Q: The target is a protein-tyrosine-phosphatase from Gammaproteobacteria, and the binder is a nanobody. What are the starting sequences, each numbered straight along its chain?

A: Both follow.
Target sequence: MQIQSVLCVCTGNICRSPLAEGLIQRDAPTMKVASAGIGAVVGGKMPVPAAAIAEREGLALDAHRGQQVTRPMLQSFELVLVMEAAQKDWLCTQFPESRGRIFLASHWTGGEDIIDPYRLSDDIFESAYAEIDKGVAQWLARLQPAGTGKHGTG
Starting binder sequence: QVQLVESGGGLVQAGGSLRLSCTASGRTFSIFTMAWFRQAPGKEREFLATVMWALGLTYYMDSVKGRFTISRDKGKNTVYLQMDSLKPEDTAVYYCTALLVGDLDKEYWGQGTQVTVSS

A model of the two together, with the target as the first chain:
Amino acid sequence: MQIQSVLCVCTGNICRSPLAEGLIQRDAPTMKVASAGIGAVVGGKMPVPAAAIAEREGLALDAHRGQQVTRPMLQSFELVLVMEAAQKDWLCTQFPESRGRIFLASHWTGGEDIIDPYRLSDDIFESAYAEIDKGVAQWLARLQPAGTGKHGTG
Amino acid sequence: QVQLVESGGGLVQAGGSLRLSCTASGRTFSIFTMAWFRQAPGKEREFLATVMWALGLTYYMDSVKGRFTISRDKGKNTVYLQMDSLKPEDTAVYYCTALLVGDLDKEYWGQGTQVTVSS
């Protein structure tokens, strides 16, 4: 059995979880992936610094709009990656049936919260992106079959 | 469809240890997670711990973290709950559960095994 679907979750779904979604879509294109927020800016676009990172890194996120996490959404994805421990706690409280499949994006890289860069400096957006990138890379290395370890499944 | 059979329950003194086992049969290749719940008399079922089958990742409720350890043996299709430093308040029927890939809204349940912790 292999995990084939990942939902990326942060609070607003405009800065952090879309970048994680884009990284998974780029680096594991056969994976079903989406992103959502626990207090989403519904319909919101990514802030300029996050969109600039997405464009630079080749993440196909131009059409991204913030969306609120729902129970049916959680039930359609096997693995849930969050940016902060508080987001995990919130999801586990609201959706107890999803316990055991909600983990920090940083689980394999120290397990620390990835700071919300919203309305902060470009340096903070870059730092958050770097932590998301490292965390997602470690997750994908463990989810994909051995012998396909280059960028994408190629 | 999977069938789950718990074992290892019994009577134990406070401060003691007990290891529960739960063996799955049927569509075991589809197992996504296995988990332990318990239900004390007159109380609601309480989630305790879960393990993700493919990667062995675990999650624990704070009430048992540090005292209980969930583990699995994929070759035996078996999940374990090692329970240490048992207290009278751990007295309950313990249930094994499973979620399957592609059917995450259906939780499979064993019949339960009684654990009694005497003071």
The structures and the outcomes discussed here are all computed; no experiment has tested any of these effects.

Q: The starting design is the first baseline. Does Phe32→Met, in CDR1, impair binding of this binder to the target?

A: No, binding is predicted to improve, and by a large margin. Phe32 lies against the target's Ile3, Glu78 and Arg101, and Met32 touches the same three residues. Methionine keeps the site greasy without the aromatic ring, but the contacts alone don't explain so large a gain. The Met32 design becomes the baseline.

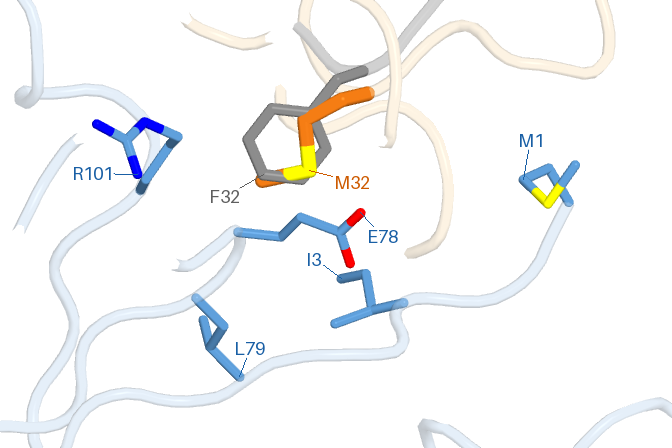
Close-up of Phe32→Met, with the old side chain in gray, the new one in orange and the target's Met1, Ile3, Glu78, Leu79 and Arg101 in blue. Here and below, any dashes link polar atoms that lie close in one sampled model; a bond that most other predictions lack is treated as absent in the text.

Q: Next is a double change: Met52→Ala in CDR2 with Gly102→Asn in CDR3. How would you characterise the binding outcome?

A: Impaired binding, with a large predicted drop. In the baseline, Met52 rests on the target's Ile3, while Gly102 only grazes Glu78. The model doesn't settle on a reliable placement for the variant, so its new contacts can't be read. Alanine is much smaller than methionine, so lost contact with Ile3 may contribute, but the two changes came together and the blame can't be divided. The baseline stays.

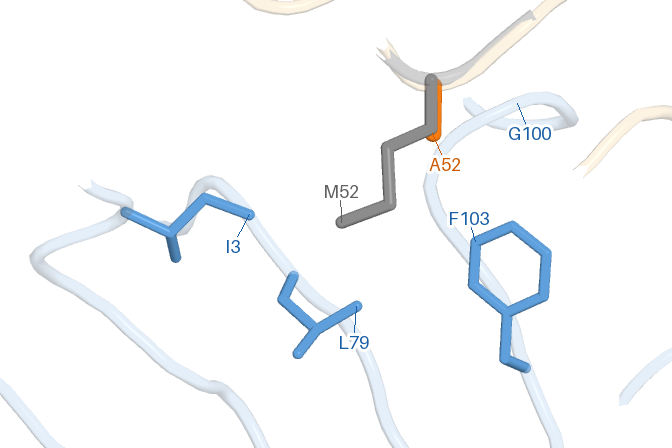
Close-up of Met52→Ala, with the variant laid onto the earlier design's pose, near the target's Ile3, Leu79, Gly100 and Phe103.

Q: Is binding to the target diminished in the Leu57→Ser variant?

A: Yes, it is predicted to be greatly diminished. Leu57, in CDR2, sits among the target's Phe103, His107, Trp108 and Trp139, a largely aromatic patch. With Ser57 the model finds no dependable arrangement of the two proteins. A likely reason is that serine is too small and polar to replace leucine's greasy contact there. The baseline keeps Leu57.

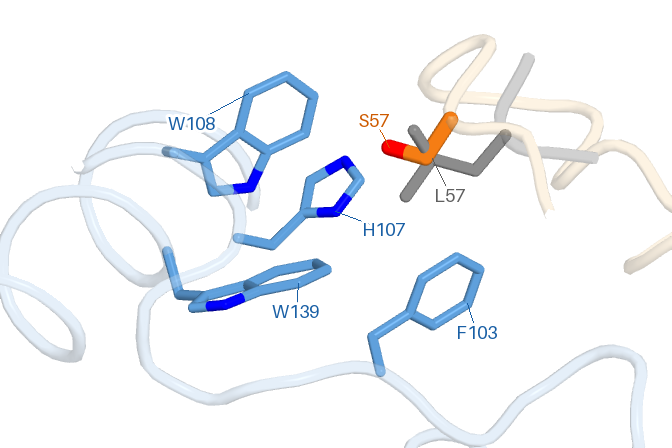
Close-up of Leu57→Ser beside the target's Phe103, His107, Trp108 and Trp139.

Q: What about Ser30→Glu in CDR1 together with Leu57→Ala in CDR2: does this variant lose or gain affinity relative to the baseline?

A: It loses affinity, by a wide margin in the prediction. Residue 30 has only a glancing contact with the target's Met1, before and after. Ala57 still meets Phe103, His107 and Trp108 but no longer reaches Trp139, as expected of a shorter side chain. Nearby, the binder's Tyr59 loses the target's Arg99, while Phe37 picks it up; Thr50 gains a hydrogen bond to the backbone of Gly100, and Met52 gains Trp139. Those gains don't rescue the predicted result. Because the changes were paired, neither can be blamed alone. The baseline is unchanged.

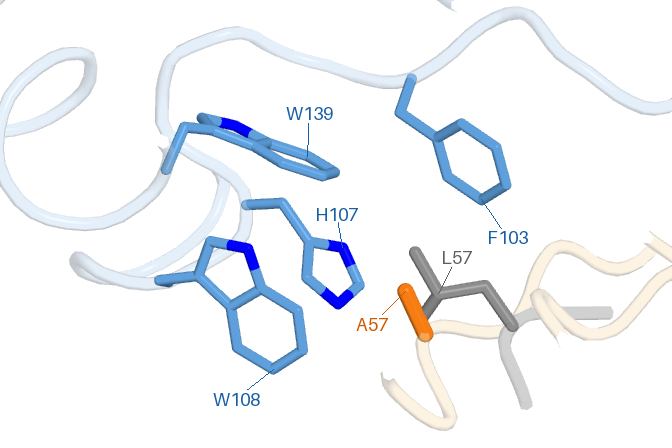
Close-up of Leu57→Ala and the target's Phe103, His107, Trp108 and Trp139.

Q: Does Leu57→Phe compromise binding relative to the baseline?

A: Yes, the prediction is that it compromises binding severely. Phenylalanine is greasy like leucine, but bulkier and aromatic. The model gives no trustworthy placement for this variant, so there are no new contacts to interpret. One inference is that the site, which holds leucine against four target residues, has trouble accommodating the larger ring. Leu57 remains in the baseline.

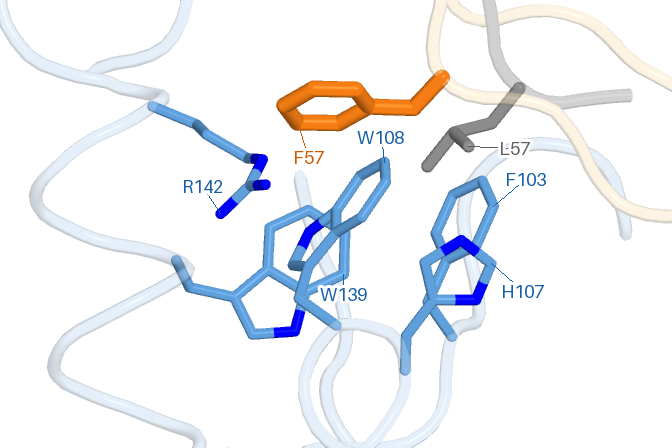
Close-up of Leu57→Phe with the target's Phe103, His107, Trp108, Trp139 and Arg142.

Q: Give me a call on Leu57→Glu: keep, cut, or indifferent?

A: Cut; binding is predicted to worsen, though the drop is smaller than for the other changes at this position so far. Glu57 still touches Phe103, His107 and Trp108 and adds a hydrogen bond to His107, but contact with Trp139 is gone. The new bond apparently doesn't repay the cost of placing a charged group in a mostly greasy patch. The baseline stays as it was.

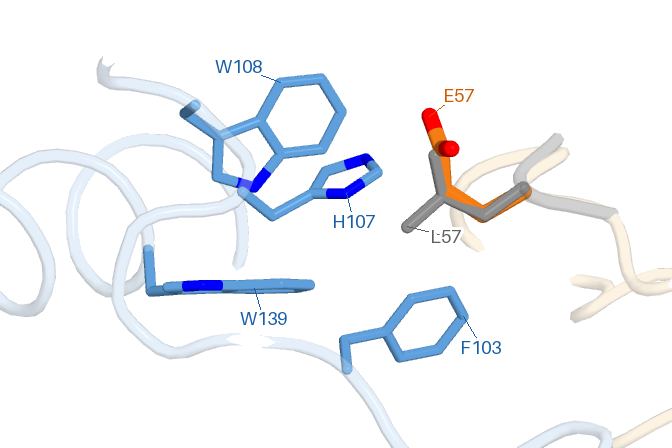
Close-up of Leu57→Glu near the target's Phe103, His107, Trp108 and Trp139.

Q: Does Leu55→Gln, also in CDR2, impair binding to the target?

A: Yes, binding is predicted to be badly impaired. Leu55 lies against the target's Trp139 and Arg142. With Gln55 the predicted complex is too uncertain to show what replaces those contacts. Glutamine is similar in length but polar, so the likely loss is greasy contact, particularly with Trp139. The baseline keeps Leu55.

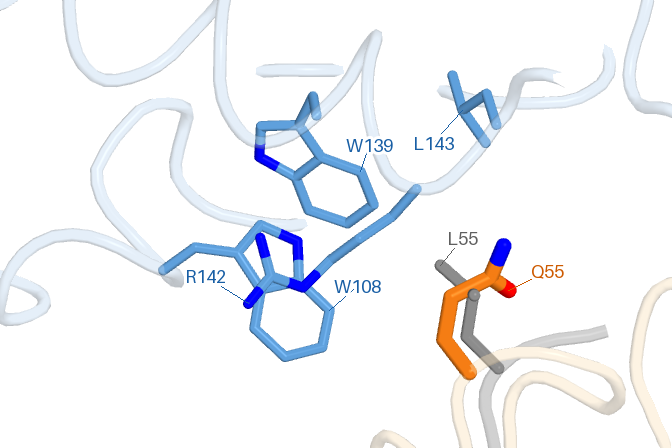
Close-up of Leu55→Gln alongside the target's Trp108, Trp139, Arg142 and Leu143.

Q: Moving to CDR3, what is the binding outcome of Leu104→Ser?

A: Impaired binding, and the predicted loss is large. Leu104 covers the target's Gln75, Glu78 and Arg101; Ser104 keeps only a faint touch on Gln75. The binder's Met32 also loses its contact with Ile3. Serine's small side chain plausibly leaves too little surface in contact. The design with Leu104 carries on as the baseline.

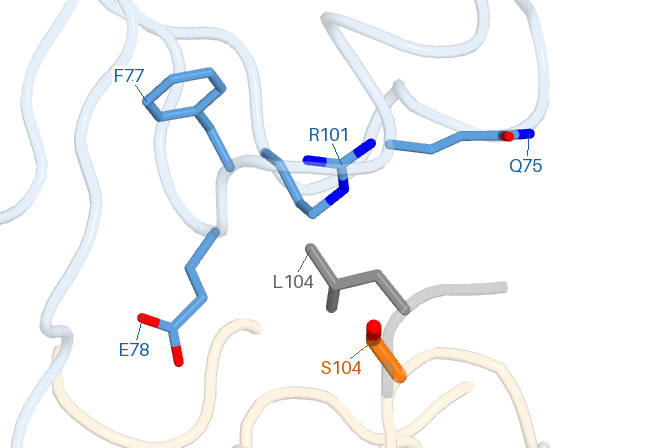
Close-up of Leu104→Ser and the target's Gln75, Phe77, Glu78 and Arg101.

Q: Is binding diminished when Phe29→Asn in CDR1 is combined with Asp105→Ser in CDR3?

A: No; it is predicted to be enhanced. Phe29 makes a backbone-to-backbone hydrogen bond with the target's Met1 and lies against it, whereas Asn29 only brushes it. Residue 105 has a slight contact with Gln75 in both designs. Contacts therefore shrink while the predicted outcome improves, so they don't explain the gain, nor can it be assigned to either change. Both changes enter the baseline.

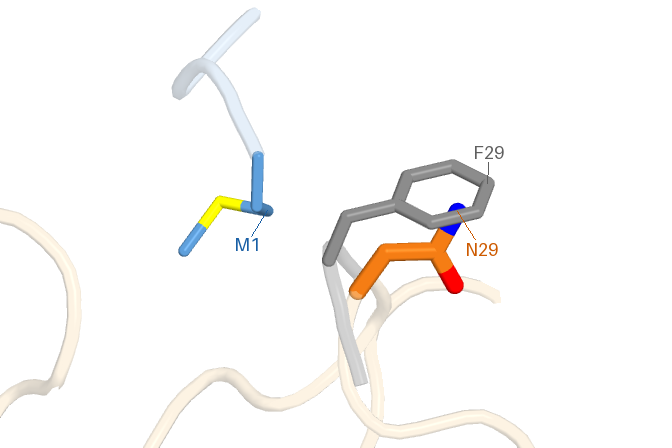
Close-up of Phe29→Asn beside the target's Met1.

Q: Does the Leu99→Arg variant, in CDR3, lose or gain affinity relative to this new baseline?

A: It gains affinity, according to the prediction. The binder's Leu99 has only marginal contact with the target's Glu97. Arg99 lies against Glu97 and its side chain hydrogen-bonds to that residue's backbone. The longer, positively charged side chain probably suits this spot because it can reach an acidic neighbour and form a polar contact. The binder's Arg99 joins the baseline.

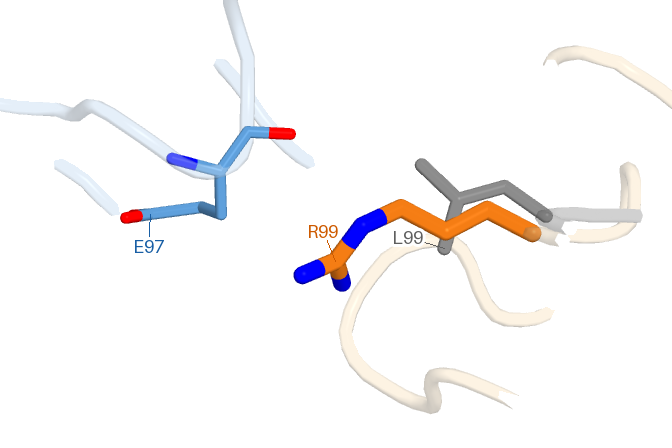
Close-up of Leu99→Arg at the target's Glu97.

Q: Does Tyr59→Asn, in CDR2, compromise binding relative to the baseline?

A: No, it roughly matches it in the prediction. Tyr59 rests on the target's Lys88, Cys92 and Arg99. Asn59 instead hydrogen-bonds to Lys88 and to the backbone of the target's Arg99. The new polar contacts may offset the lost tyrosine surface. With no clear gain, the baseline keeps Tyr59.

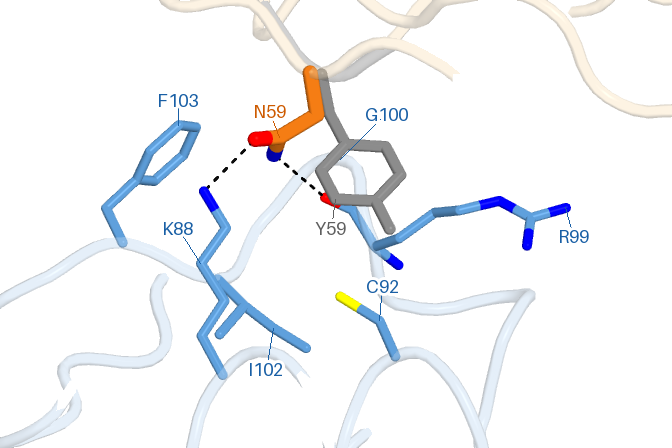
Close-up of Tyr59→Asn with the target's Lys88, Cys92, Arg99, Gly100, Ile102 and Phe103.

Q: Leu57→Phe comes up again, now on the improved baseline. Keep, cut, or indifferent?

A: Cut; binding is again predicted to be far worse. This time the contacts can be read: Phe57 retains Phe103, Trp108 and Trp139 but loses His107, and the neighbouring Leu55 loses Trp139. Keeping most of the aromatic contacts isn't enough, which fits the idea that the bulkier ring suits this site poorly. The baseline keeps Leu57.

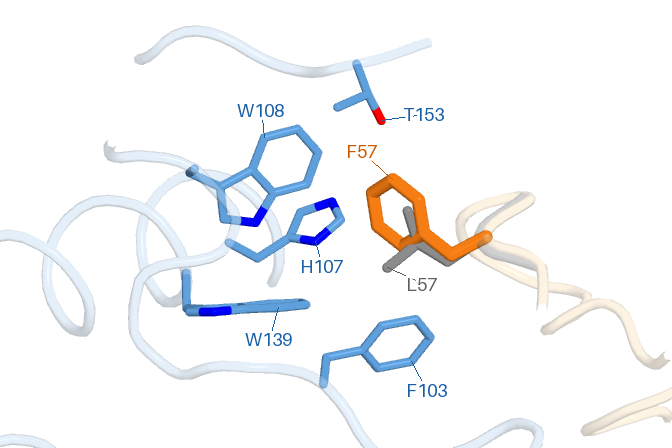
Close-up of Leu57→Phe, on the later baseline, near the target's Phe103, His107, Trp108, Trp139 and Thr153.

Q: Does Leu104→Tyr impair binding to the target?

A: Yes, binding is predicted to be impaired. In this baseline Leu104 touches the target's Arg101, and Tyr104 does too. The losses are elsewhere: the binder's Arg99 gives up its hydrogen bond to the backbone of Glu97, and Val101 loses Glu78. Tyrosine's extra bulk may disturb the surrounding CDR3 contacts. Leu104 stays in the baseline.

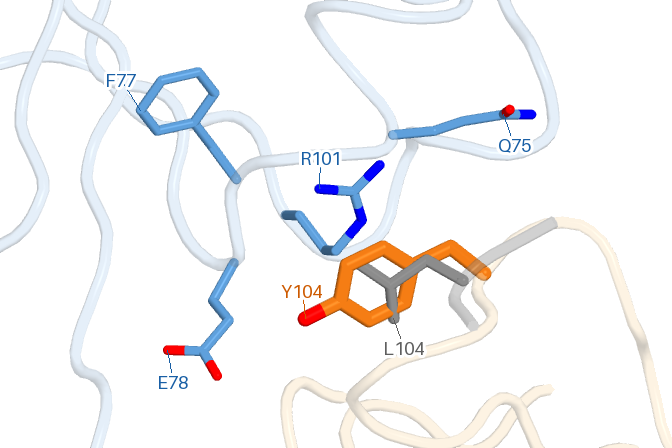
Close-up of Leu104→Tyr and the target's Gln75, Phe77, Glu78 and Arg101.

Q: How would you characterise the outcome of Met32→Tyr in CDR1 with Met52→Ser in CDR2?

A: Impaired binding, with a large predicted loss. Met32 contacts the target's Ile3, Glu78 and Arg101, and Met52 contacts Ile3 and Phe103. The variant's modelled placement is too unsure to give new contacts. Replacing two flexible, greasy side chains with more polar ones may weaken the shared contact at Ile3, but the pair can't be separated. The baseline keeps both methionines.

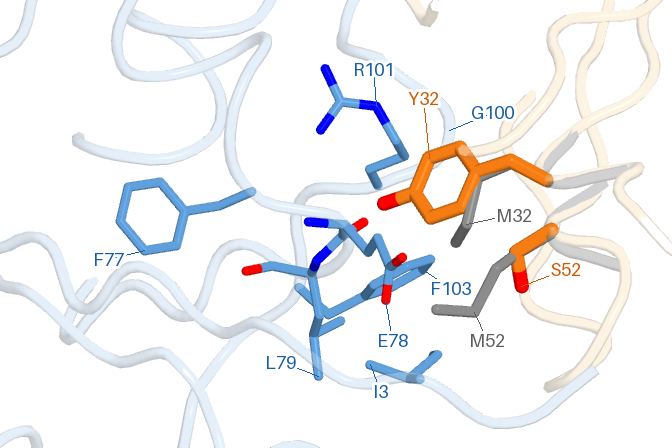
Close-up of Met32→Tyr and Met52→Ser, laid onto the earlier design's pose, with the target's Ile3, Phe77, Glu78, Leu79, Gly100, Arg101 and Phe103.

Q: Is binding diminished in the Tyr59→Asp variant?

A: No, it is predicted to be essentially undiminished. Asp59 forms a salt bridge with the target's Lys88 but gives up tyrosine's contacts with Cys92 and Arg99. The attraction between opposite charges may balance that lost surface. As there is no clear improvement, Tyr59 remains in the baseline.

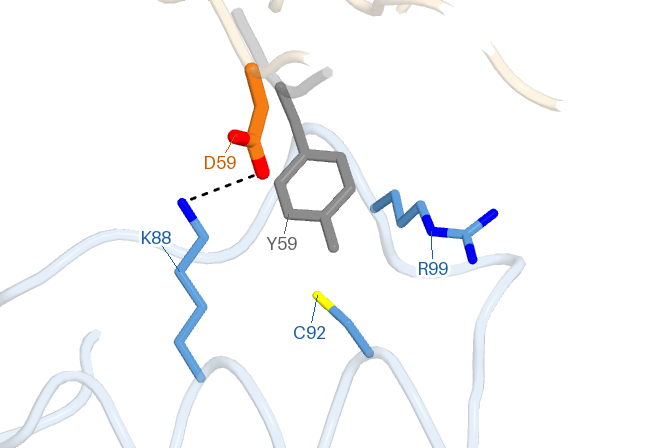
Close-up of Tyr59→Asp beside the target's Lys88, Cys92 and Arg99.

Q: Does Leu57→Pro lose or gain affinity relative to the baseline?

A: It loses affinity, with a large predicted drop. Pro57 still meets Phe103, His107 and Trp108 but not Trp139. Leu55 gains Arg142, which doesn't make up for the change. Proline's smaller, rigid side chain probably fills the site less well than leucine. The baseline is unchanged.

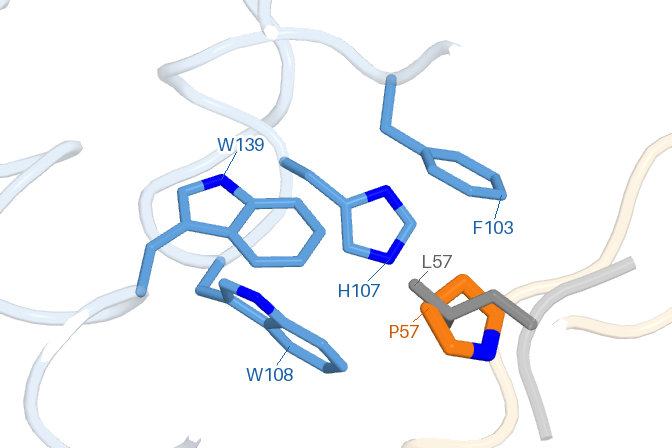
Close-up of Leu57→Pro with the target's Phe103, His107, Trp108 and Trp139.

Q: Which design is the overall best, then?

A: It is the baseline carrying Phe32→Met, Phe29→Asn, Asp105→Ser and Leu99→Arg, predicted to bind far better than the start.
Final binder sequence: QVQLVESGGGLVQAGGSLRLSCTASGRTNSIMTMAWFRQAPGKEREFLATVMWALGLTYYMDSVKGRFTISRDKGKNTVYLQMDSLKPEDTAVYYCTARLVGDLSKEYWGQGTQVTVSS

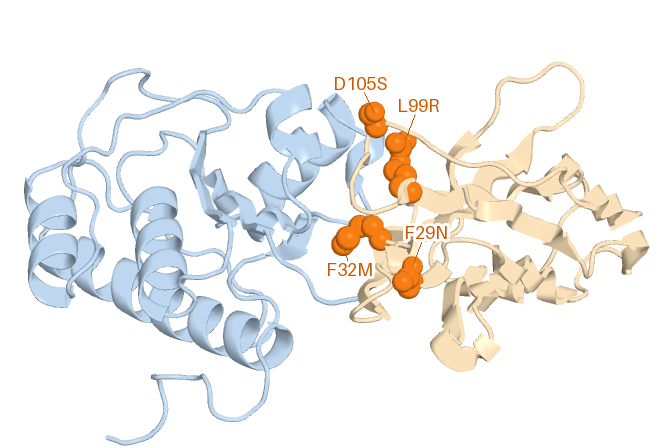
The whole final complex, with the target in pale blue, the binder in pale orange and the side chains that differ from the start as orange spheres.

Q: What does this target want from a binder?

A: The predictions favor leucine at 57 above all, set among the target's Phe103, His107, Trp108 and Trp139. Serine, glutamate, proline and phenylalanine all fare worse there, as does alanine in a paired change. Touching most of that patch is not enough; a greasy side chain of leucine's size looks best.

Leucine is also favored at 55, near Trp139, over polar glutamine, and at 104, near Arg101, over both smaller serine and bulkier tyrosine. Methionine at 32 is clearly preferred to phenylalanine beside Ile3, Glu78 and Arg101. Keeping methionine at 52 looks prudent, though both changes there were paired with others.

At the edge, the predictions favor arginine at 99, reaching the target's Glu97. Position 59 is tolerant: tyrosine, asparagine and aspartate come out about equal near Lys88. Asparagine at 29 with serine at 105 helps as a pair, for reasons the contacts don't show. The main things to avoid are polar or poorly sized replacements at 57, and trusting a new hydrogen bond to make up for lost greasy contact there.